Researcher: A lysine sits on one of the target's helices, with a glutamate beside it and a leucine a turn away. The protein is a bacterial cupin type-2 domain, and the binder is a nanobody.

The target sequence is: MKITNKLPVKNSKVNIKEKLELFHDYWNPRIVGELNGQYVKLAKFKGEFIWHKHEHEDELFLVIDGEFDMEFPDKTITVKEGEFLIVSAGVEHRSVARKEVSVLVFEPQSTINTGEVKNERTKEELETI

The starting nanobody is: QVQLVESGGGSVQPGESLRLSCQASGRTSDLYLMAWYRQAPGKQRELVARIFSGGTKEYGDSAWGRFTISRDNTRNTVYLQMTSLNVEDTAVYYCNGVPAISEPGSGPPEYWGRGTQVTVSS

Co-folded model of the target and the binder:
Amino acid sequence: MKITNKLPVKNSKVNIKEKLELFHDYWNPRIVGELNGQYVKLAKFKGEFIWHKHEHEDELFLVIDGEFDMEFPDKTITVKEGEFLIVSAGVEHRSVARKEVSVLVFEPQSTINTGEVKNERTKEELETI
Amino acid sequence: QVQLVESGGGSVQPGESLRLSCQASGRTSDLYLMAWYRQAPGKQRELVARIFSGGTKEYGDSAWGRFTISRDNTRNTVYLQMTSLNVEDTAVYYCNGVPAISEPGSGPPEYWGRGTQVTVSS
């Protein structure tokens, strides 16, 4: 059984590097905080995610270590360590990471990682760590 | 390969304090994360507190404001200082240790103690 916390305790700090040592899989975000109806999630990316969009949710992607490309139909934006990008609701996108990247994702609790697409990559229930 | 032994449980009255100890033996240098969980009769086991090897402490809702976790690396011991105990704190308290994992594909083995009973009653 993995170590899980029912909900992150507020008024305490979270060390992101320590949390990132608790998992090693890709495209499977972990919840490390909650505020104002939104989750703070940590994830590792490697390879290509799927094209998808979220009709009602904006998403923030902040790179902790490494870098990745956020692909849009008309452009690609590389997000590097210490940078973030916000993908607006309704915008089709996918993440591409040639090497492992560690990312903080900040988004509404309603957000499903594959959006309206359902497949083997869809994560409807996330682990809290 | 790691053994965890809890002590310090017992019966106390509401408002009193207890200090739980968990002694680790074996390959204890591998323990990245140590924690206290508890399980009351008829309830699921829940996180009380945990401490990372780097010193960061995290608390579950049940421990908020009342309990303190600490770690003594020279004795390979983790403690749970419990204050302002009430009847809802009655449970078996379990020590948990998670070693650092070196390769993906299998999660780290978790180690569990046998538990120590804490009973709060008037």
């Amino acid at each position: 059984m993995k170590i899980t916390n029912k909900l992150p305790v507020k008024n305490s700090k979270v060390n992101i590097k320590e949390k990132l040592e608790l998992f090693h899989d890709y495209w499977n975000p972990r919840i490390v905080g909650e505020l104002n109806g939104q989750y703070v999630k940590l994830a590792k990316f490697k390879g290509e995610f799927i094209w998808h969009k979220h009709e009602h949710e904006d998403e923030l992607f902040l790179v902790i270590d490494g870098e990745f490309d956020m692909e849009f139909p008309d452009k690609t934006i590389t997000v590097k360590e210490g940078e973030f990008l916000i993908v607006s609701a309704g915008v089709e996108h996918r993440s591409v990471a040639r090497k492992e990247v560690s990312v903080l994702v900040f988004e509404p609790q309603s957000t499903i990682n594959t959006g309206e697409v359902k497949n083997e990559r869809t994560k409807e229930e996330l682990e809290t760590i | 390969q790691v053994q965890l032994v809890e002590s310090g449980g017992g019966s106390v009255q509401p408002g009193e304090s207890l200090r739980l100890s968990c002694q680790a033996s074996g390959r204890t240098s591998d323990l990245y994360l140590m924690a206290w969980y508890r399980q009351a009769p008829g309830k699921q086991r829940e996180l009380v507190a945990r401490i990372f090897s780097g010193g960061t402490k995290e608390y579950g809702d049940s421990a908020w404001g009342r309990f303190t976790i600490s770690r003594d690396n020279t004795r390979n011991t983790v403690y749970l200082q419990m204050t302002s105990l009430n009847v809802e704190d009655t449970a078996v308290y379990y020590c948990n240790g998670v070693p650092a994992i070196s390769e993906p594909g299998s999660g780290p083995p978790e180690y569990w103690g046998r538990g120590t009973q804490v009973t709060v009653s008037s």

How does it meet that lysine?

Modeller: Numbering sequentially rather than by an antibody scheme, the lysine is target Lys19. Binder Glu58 forms a salt bridge with it, and binder Phe52 lies against it and target Glu18 and Leu22. All structures and outcomes here are computed, with each change judged from a predicted interface rather than measured.

Researcher: What happens with Tyr59→Leu in CDR2 and Asn96→Tyr in CDR3?

Modeller: The pair is predicted to be tolerated, ranking about level with the start, which remains the baseline. Either side chain at 59 only grazes target Val9, and neither at 96 makes a steady contact, so little seems at stake.

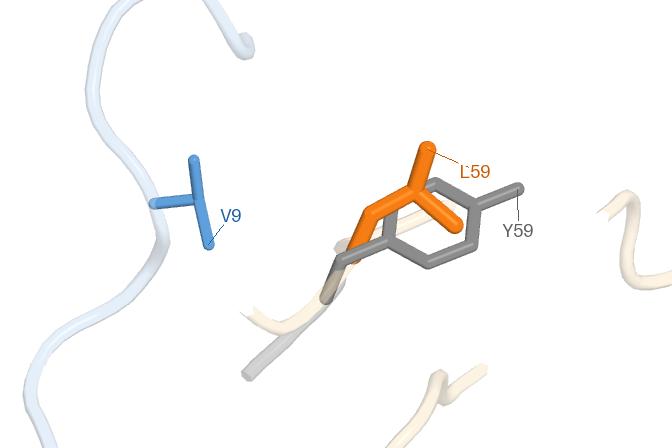
Tyr59→Leu near target Val9, with the old side chain gray, the new one orange and target residues blue. Here and below, any dashes link polar atoms that lie close in one sampled model; the text counts only contacts that most of the models share.

Researcher: And Tyr32→Gln in CDR1 with Ser102→Arg in CDR3?

Modeller: That candidate ranks better and becomes the baseline. Tyr32 rests on target Glu18, Glu21 and Leu22, whereas Gln only brushes the last two. Binder Leu33 now settles against Leu22, perhaps because the bulky ring is gone. Neither Ser nor Arg at 102 holds a steady contact, but the credit cannot be divided.

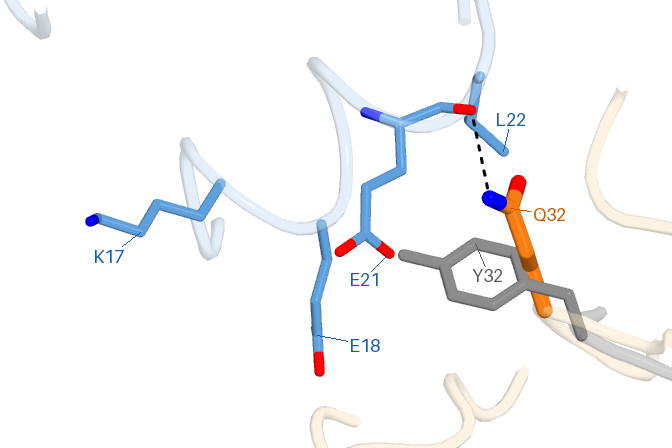
Tyr32→Gln beside target Glu18, Glu21 and Leu22.

Researcher: How about Glu58→Gln in CDR2 with Ile101→Leu in CDR3?

Modeller: They are predicted to weaken binding. In the baseline, Glu58 touches target Ser12 and pairs with Lys19, while Ile101 lies against target His24 and hydrogen-bonds to it through the backbone. Neutral Gln cannot form a salt bridge, a plausible cause, though the candidate has no reliable pose to inspect.

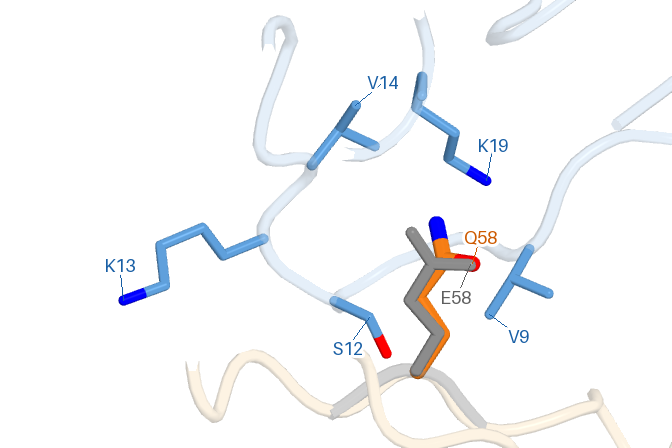
Glu58→Gln overlaid on the baseline pose, near target Ser12 and Lys19.

Researcher: Suppose Glu58→Gln comes with Gly55→Lys, also in CDR2?

Modeller: That ranks far worse, and its placement is uncertain. Gly55 only skims target Glu18. Together the changes remove a negative charge and add a positive one to the loop facing Lys19, which may cancel any attraction to Glu18.

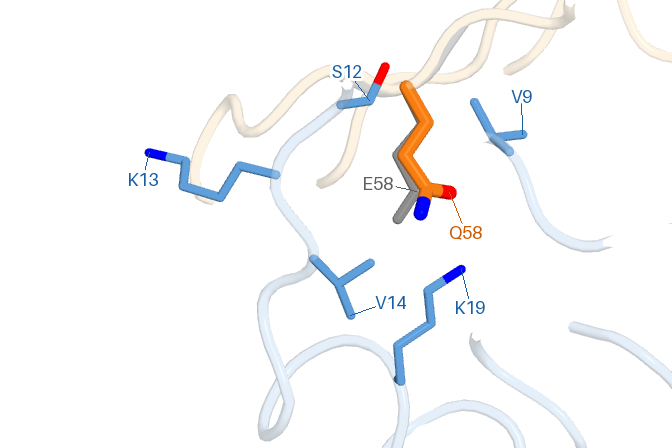
Glu58→Gln overlaid on the baseline pose, with target Val9, Ser12 and Lys19.

Researcher: What of Leu33→Trp in CDR1 with Ile101→Asn?

Modeller: The pair is predicted to be highly damaging, leaving no dependable pose. Trp may be too large for the spot where Leu33 meets target Leu22, and polar Asn may cover target His24 less well than Ile. Either could be responsible.

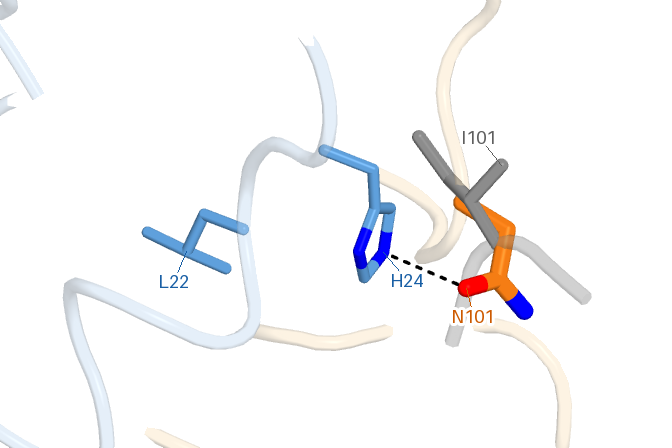
Ile101→Asn near target Leu22 and His24.

Researcher: Within CDR2, what do Phe52→Lys and Lys57→Gln do?

Modeller: They are predicted to weaken binding sharply, and the nanobody finds no clear position. Lys57 has only slight contact with target Ser12 and Lys13, while Phe52 rests on Glu18 and Lys19. I suspect position 52, where a flat ring gives way to a flexible, positive chain beside Lys19.

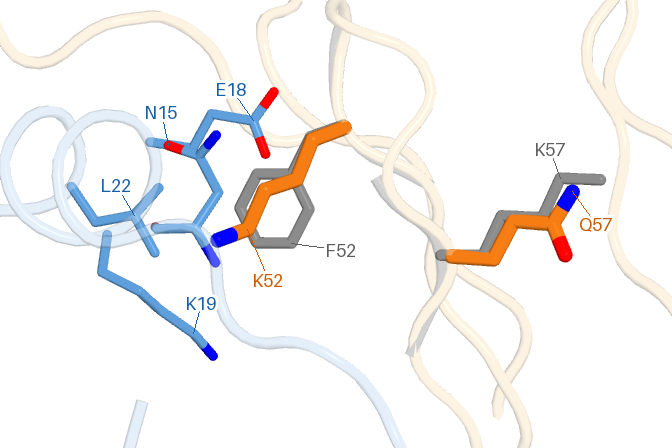
Phe52→Lys and Lys57→Gln overlaid on the baseline pose, near target Glu18 and Lys19.

Researcher: And Phe52→Pro with Gly55→Tyr?

Modeller: This candidate ranks far worse, without a trustworthy pose. Pro lacks the broad face that Phe presents to target Glu18 and Lys19, and it restricts the backbone. Replacing Gly55 with Tyr may also strain the CDR2 turn.

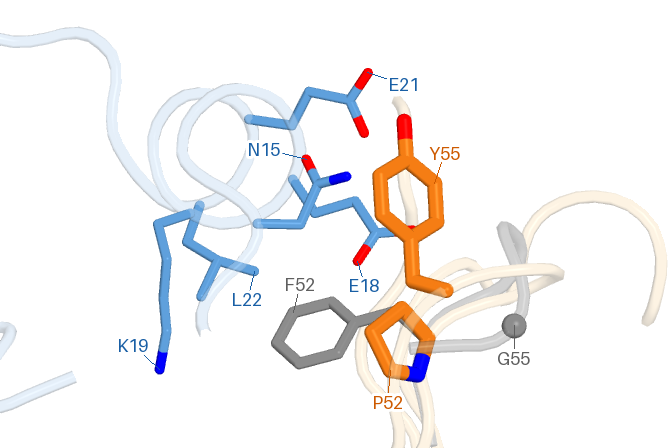
Phe52→Pro and Gly55→Tyr overlaid on the baseline pose, near target Glu18, Lys19 and Leu22.

Researcher: What does Arg50→Gln in CDR2 do by itself?

Modeller: It is predicted to be advantageous, and the baseline now includes it. Arg50 hydrogen-bonds to the backbone of target Ile129 but puts a positive charge close to Lys19. Gln gives up that bond and makes one to target Lys6. A neutral amide probably suits a position among lysines because it accepts a hydrogen bond without being repelled.

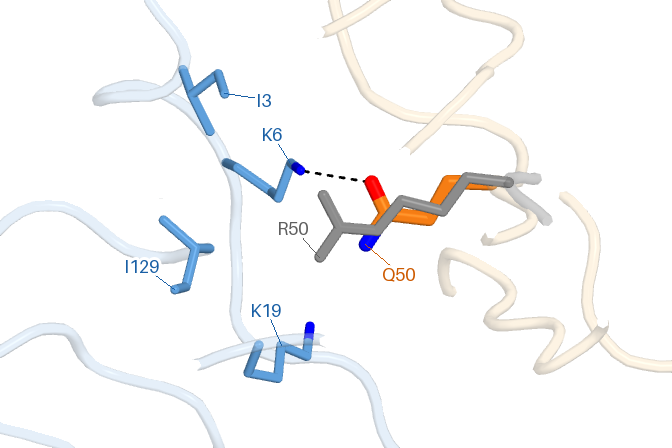
Arg50→Gln among target Lys6, Lys19 and Ile129.

Researcher: How do Gly54→Leu and Tyr59→Lys fare?

Modeller: They rank far worse, with no settled pose. In the baseline, the backbone of Gly54 hydrogen-bonds to target Glu18, and that of Tyr59 to target Ser12. Since 59 tolerates Leu in the earlier pair, a side chain crowding the turn at 54 is a reasonable suspect, although the new charge at 59 may contribute.

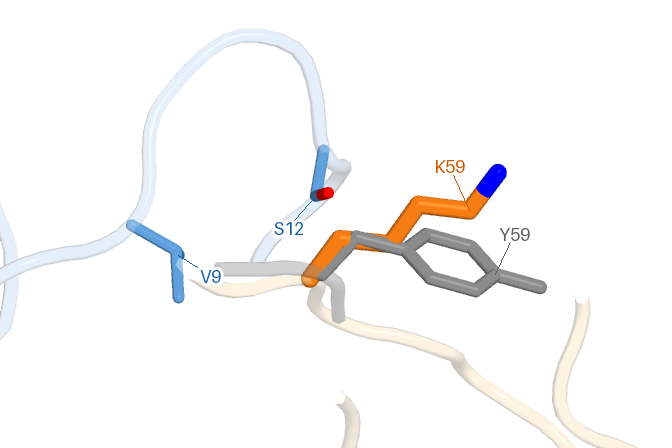
Tyr59→Lys overlaid on the baseline pose, near target Val9 and Ser12.

Researcher: What about Leu33→Pro alone?

Modeller: It is predicted to be severely damaging, and no convincing pose emerges. Pro probably loses the hydrophobic contact between Leu33 and target Leu22, and it may distort CDR1 too.

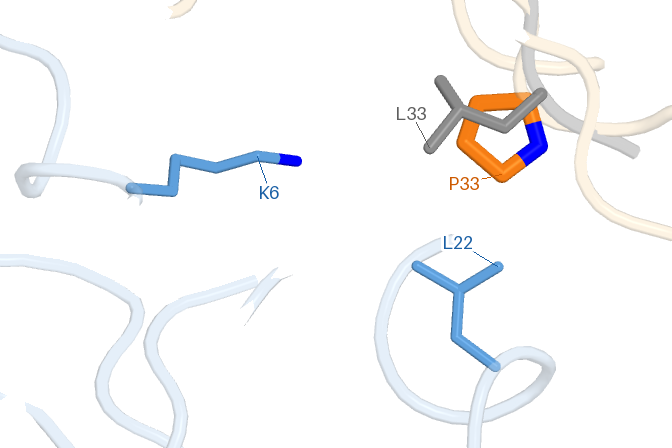
Leu33→Pro overlaid on the baseline pose, near target Lys6 and Leu22.

Researcher: And Glu58→Gln together with Ile101→Gly?

Modeller: Predicted binding is much weaker, and the pose is unresolved. Glu58 sits against target Val9 and Ser12 while bridging to Lys19, and Gly leaves no side chain at 101 to cover His24. Gln58 keeps appearing in poorer candidates, which implicates the lost charge, but it always has a companion change.

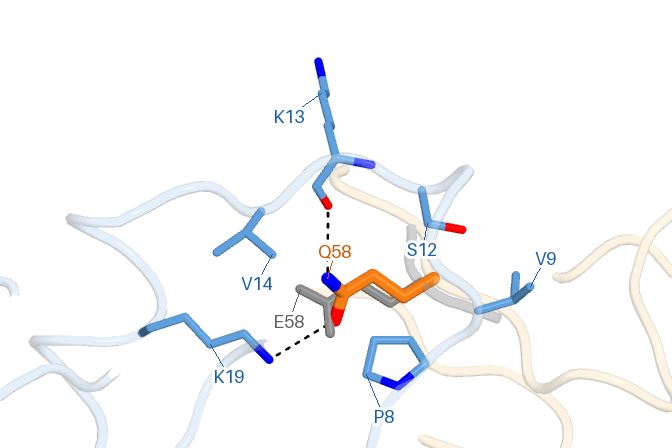
Glu58→Gln near target Val9, Ser12 and Lys19.

Researcher: Where do Phe52→Leu and Gly54→Phe rank?

Modeller: Far below the baseline, again without a reliable placement. Leu stays hydrophobic but may not match the way the Phe52 ring spans target Glu18, Lys19 and Leu22. A ring at 54 could also disturb the backbone bond to Glu18.

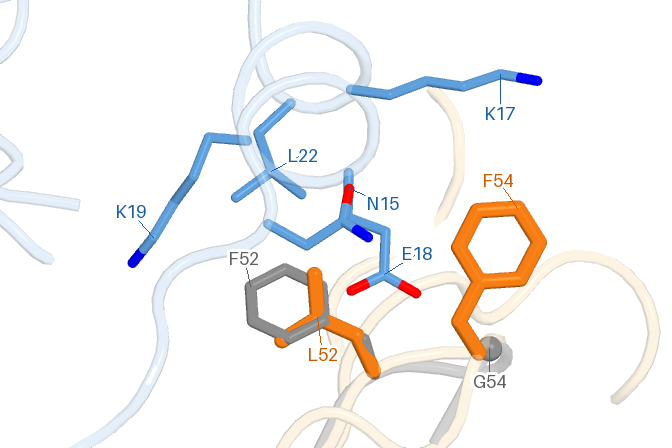
Phe52→Leu and Gly54→Phe overlaid on the baseline pose, near target Glu18, Lys19 and Leu22.

Researcher: What is the effect of Thr56→Ile in CDR2?

Modeller: That single change is predicted to weaken binding greatly, leaving the pose in doubt. Thr56 contacts target Asn15 and hydrogen-bonds to Glu18. Ile is similarly branched but has no hydroxyl, so the likely problem is a nonpolar group facing a carboxylate.

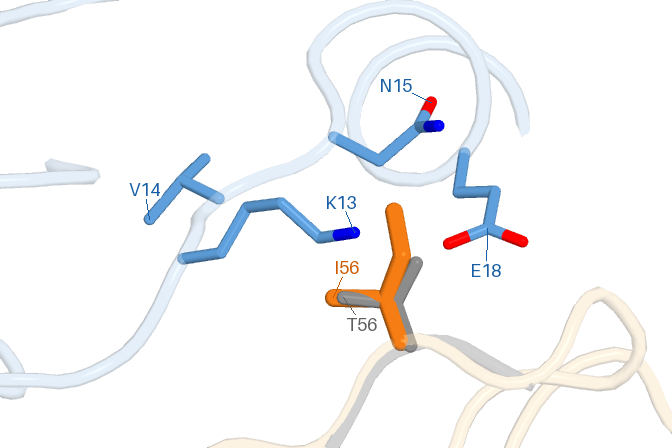
Thr56→Ile overlaid on the baseline pose, near target Asn15 and Glu18.

Researcher: And Arg102→Ala?

Modeller: It is predicted to be tolerated, ranking about the same, so the baseline keeps Arg. Arg102 just grazes target His24, and Ala makes no lasting contact. The backbone bond from binder Ile101 to His24 also disappears, suggesting that neither matters much in this pose.

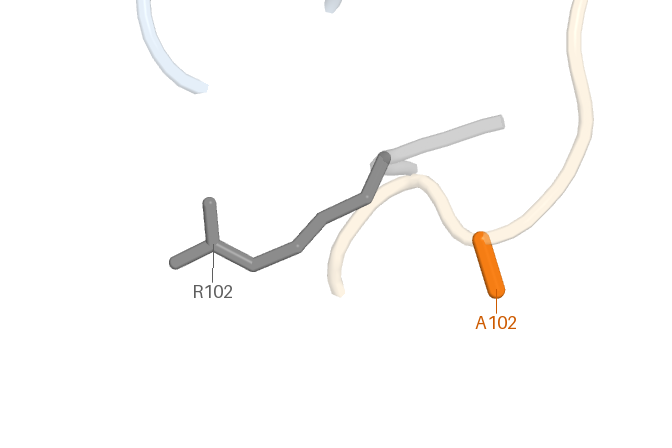
Arg102→Ala, with the baseline binder overlaid on the new pose and no target residue close enough to draw.

Researcher: What happens with Gln32→Met and Phe52→His?

Modeller: The candidate ranks far better, and both changes are kept. Gln32 hydrogen-bonds to target Glu21 and touches Leu22, while Met simply lies against Glu21. His52 loses Phe's contact with Leu22 but stays on Glu18 and Lys19 and adds a hydrogen bond to Lys19. A flat ring with a polar nitrogen may offer what Lys, Pro and Leu cannot.

The pose also shifts. Binder Tyr37 meets target Lys6, Val98 meets Ile3, and the backbone of Ala100 bonds to His24. Ile101 leaves His24, and Gly54 loses its bond to Glu18. The gain cannot be assigned to either change alone.

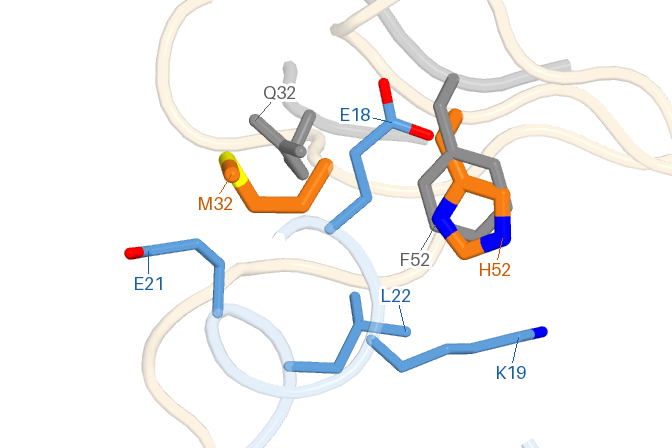
Gln32→Met and Phe52→His beside target Glu18, Lys19, Glu21 and Leu22.

Researcher: Which design is best overall?

Modeller: That one, carrying Tyr32→Met, Arg50→Gln, Phe52→His and Ser102→Arg. It ranks far better than the start, with a confidently predicted interface.

Its sequence is: QVQLVESGGGSVQPGESLRLSCQASGRTSDLMLMAWYRQAPGKQRELVAQIHSGGTKEYGDSAWGRFTISRDNTRNTVYLQMTSLNVEDTAVYYCNGVPAIREPGSGPPEYWGRGTQVTVSS

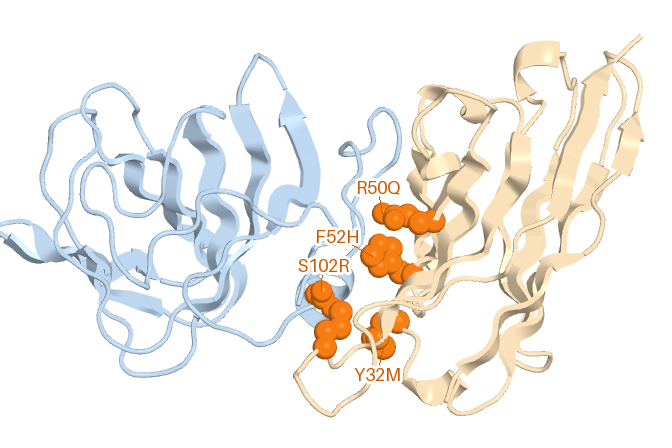
The final complex, with the target pale blue, the binder pale orange and side chains that differ from the start as orange spheres.

Researcher: So what does this target want from a binder?

Modeller: The predictions favor a CDR2 matched to the charged helix. That means an acid at 58 for target Lys19, a hydroxyl at 56 for Glu18, a neutral amide at 50 for Lys6, and a flat ring at 52, with His in the best design. In CDR1, they favor Leu33 against target Leu22, with a flexible, uncharged side chain at 32.

In the final pose, binder Val98, Pro104, Pro109, Glu110 and Trp112 cover the target's first four residues, and Trp64 holds Asn11. Arg102 now forms a salt bridge with target Glu127, though it lies near Arg30 and its value in this pose is untested.

The predictions argue against positive charge near Lys19, Ile at 56 and Pro at 33. From paired changes only, they also discourage neutralizing Glu58, putting Trp at 33, losing the ring at 52 and replacing the glycines at 54 and 55 with large side chains.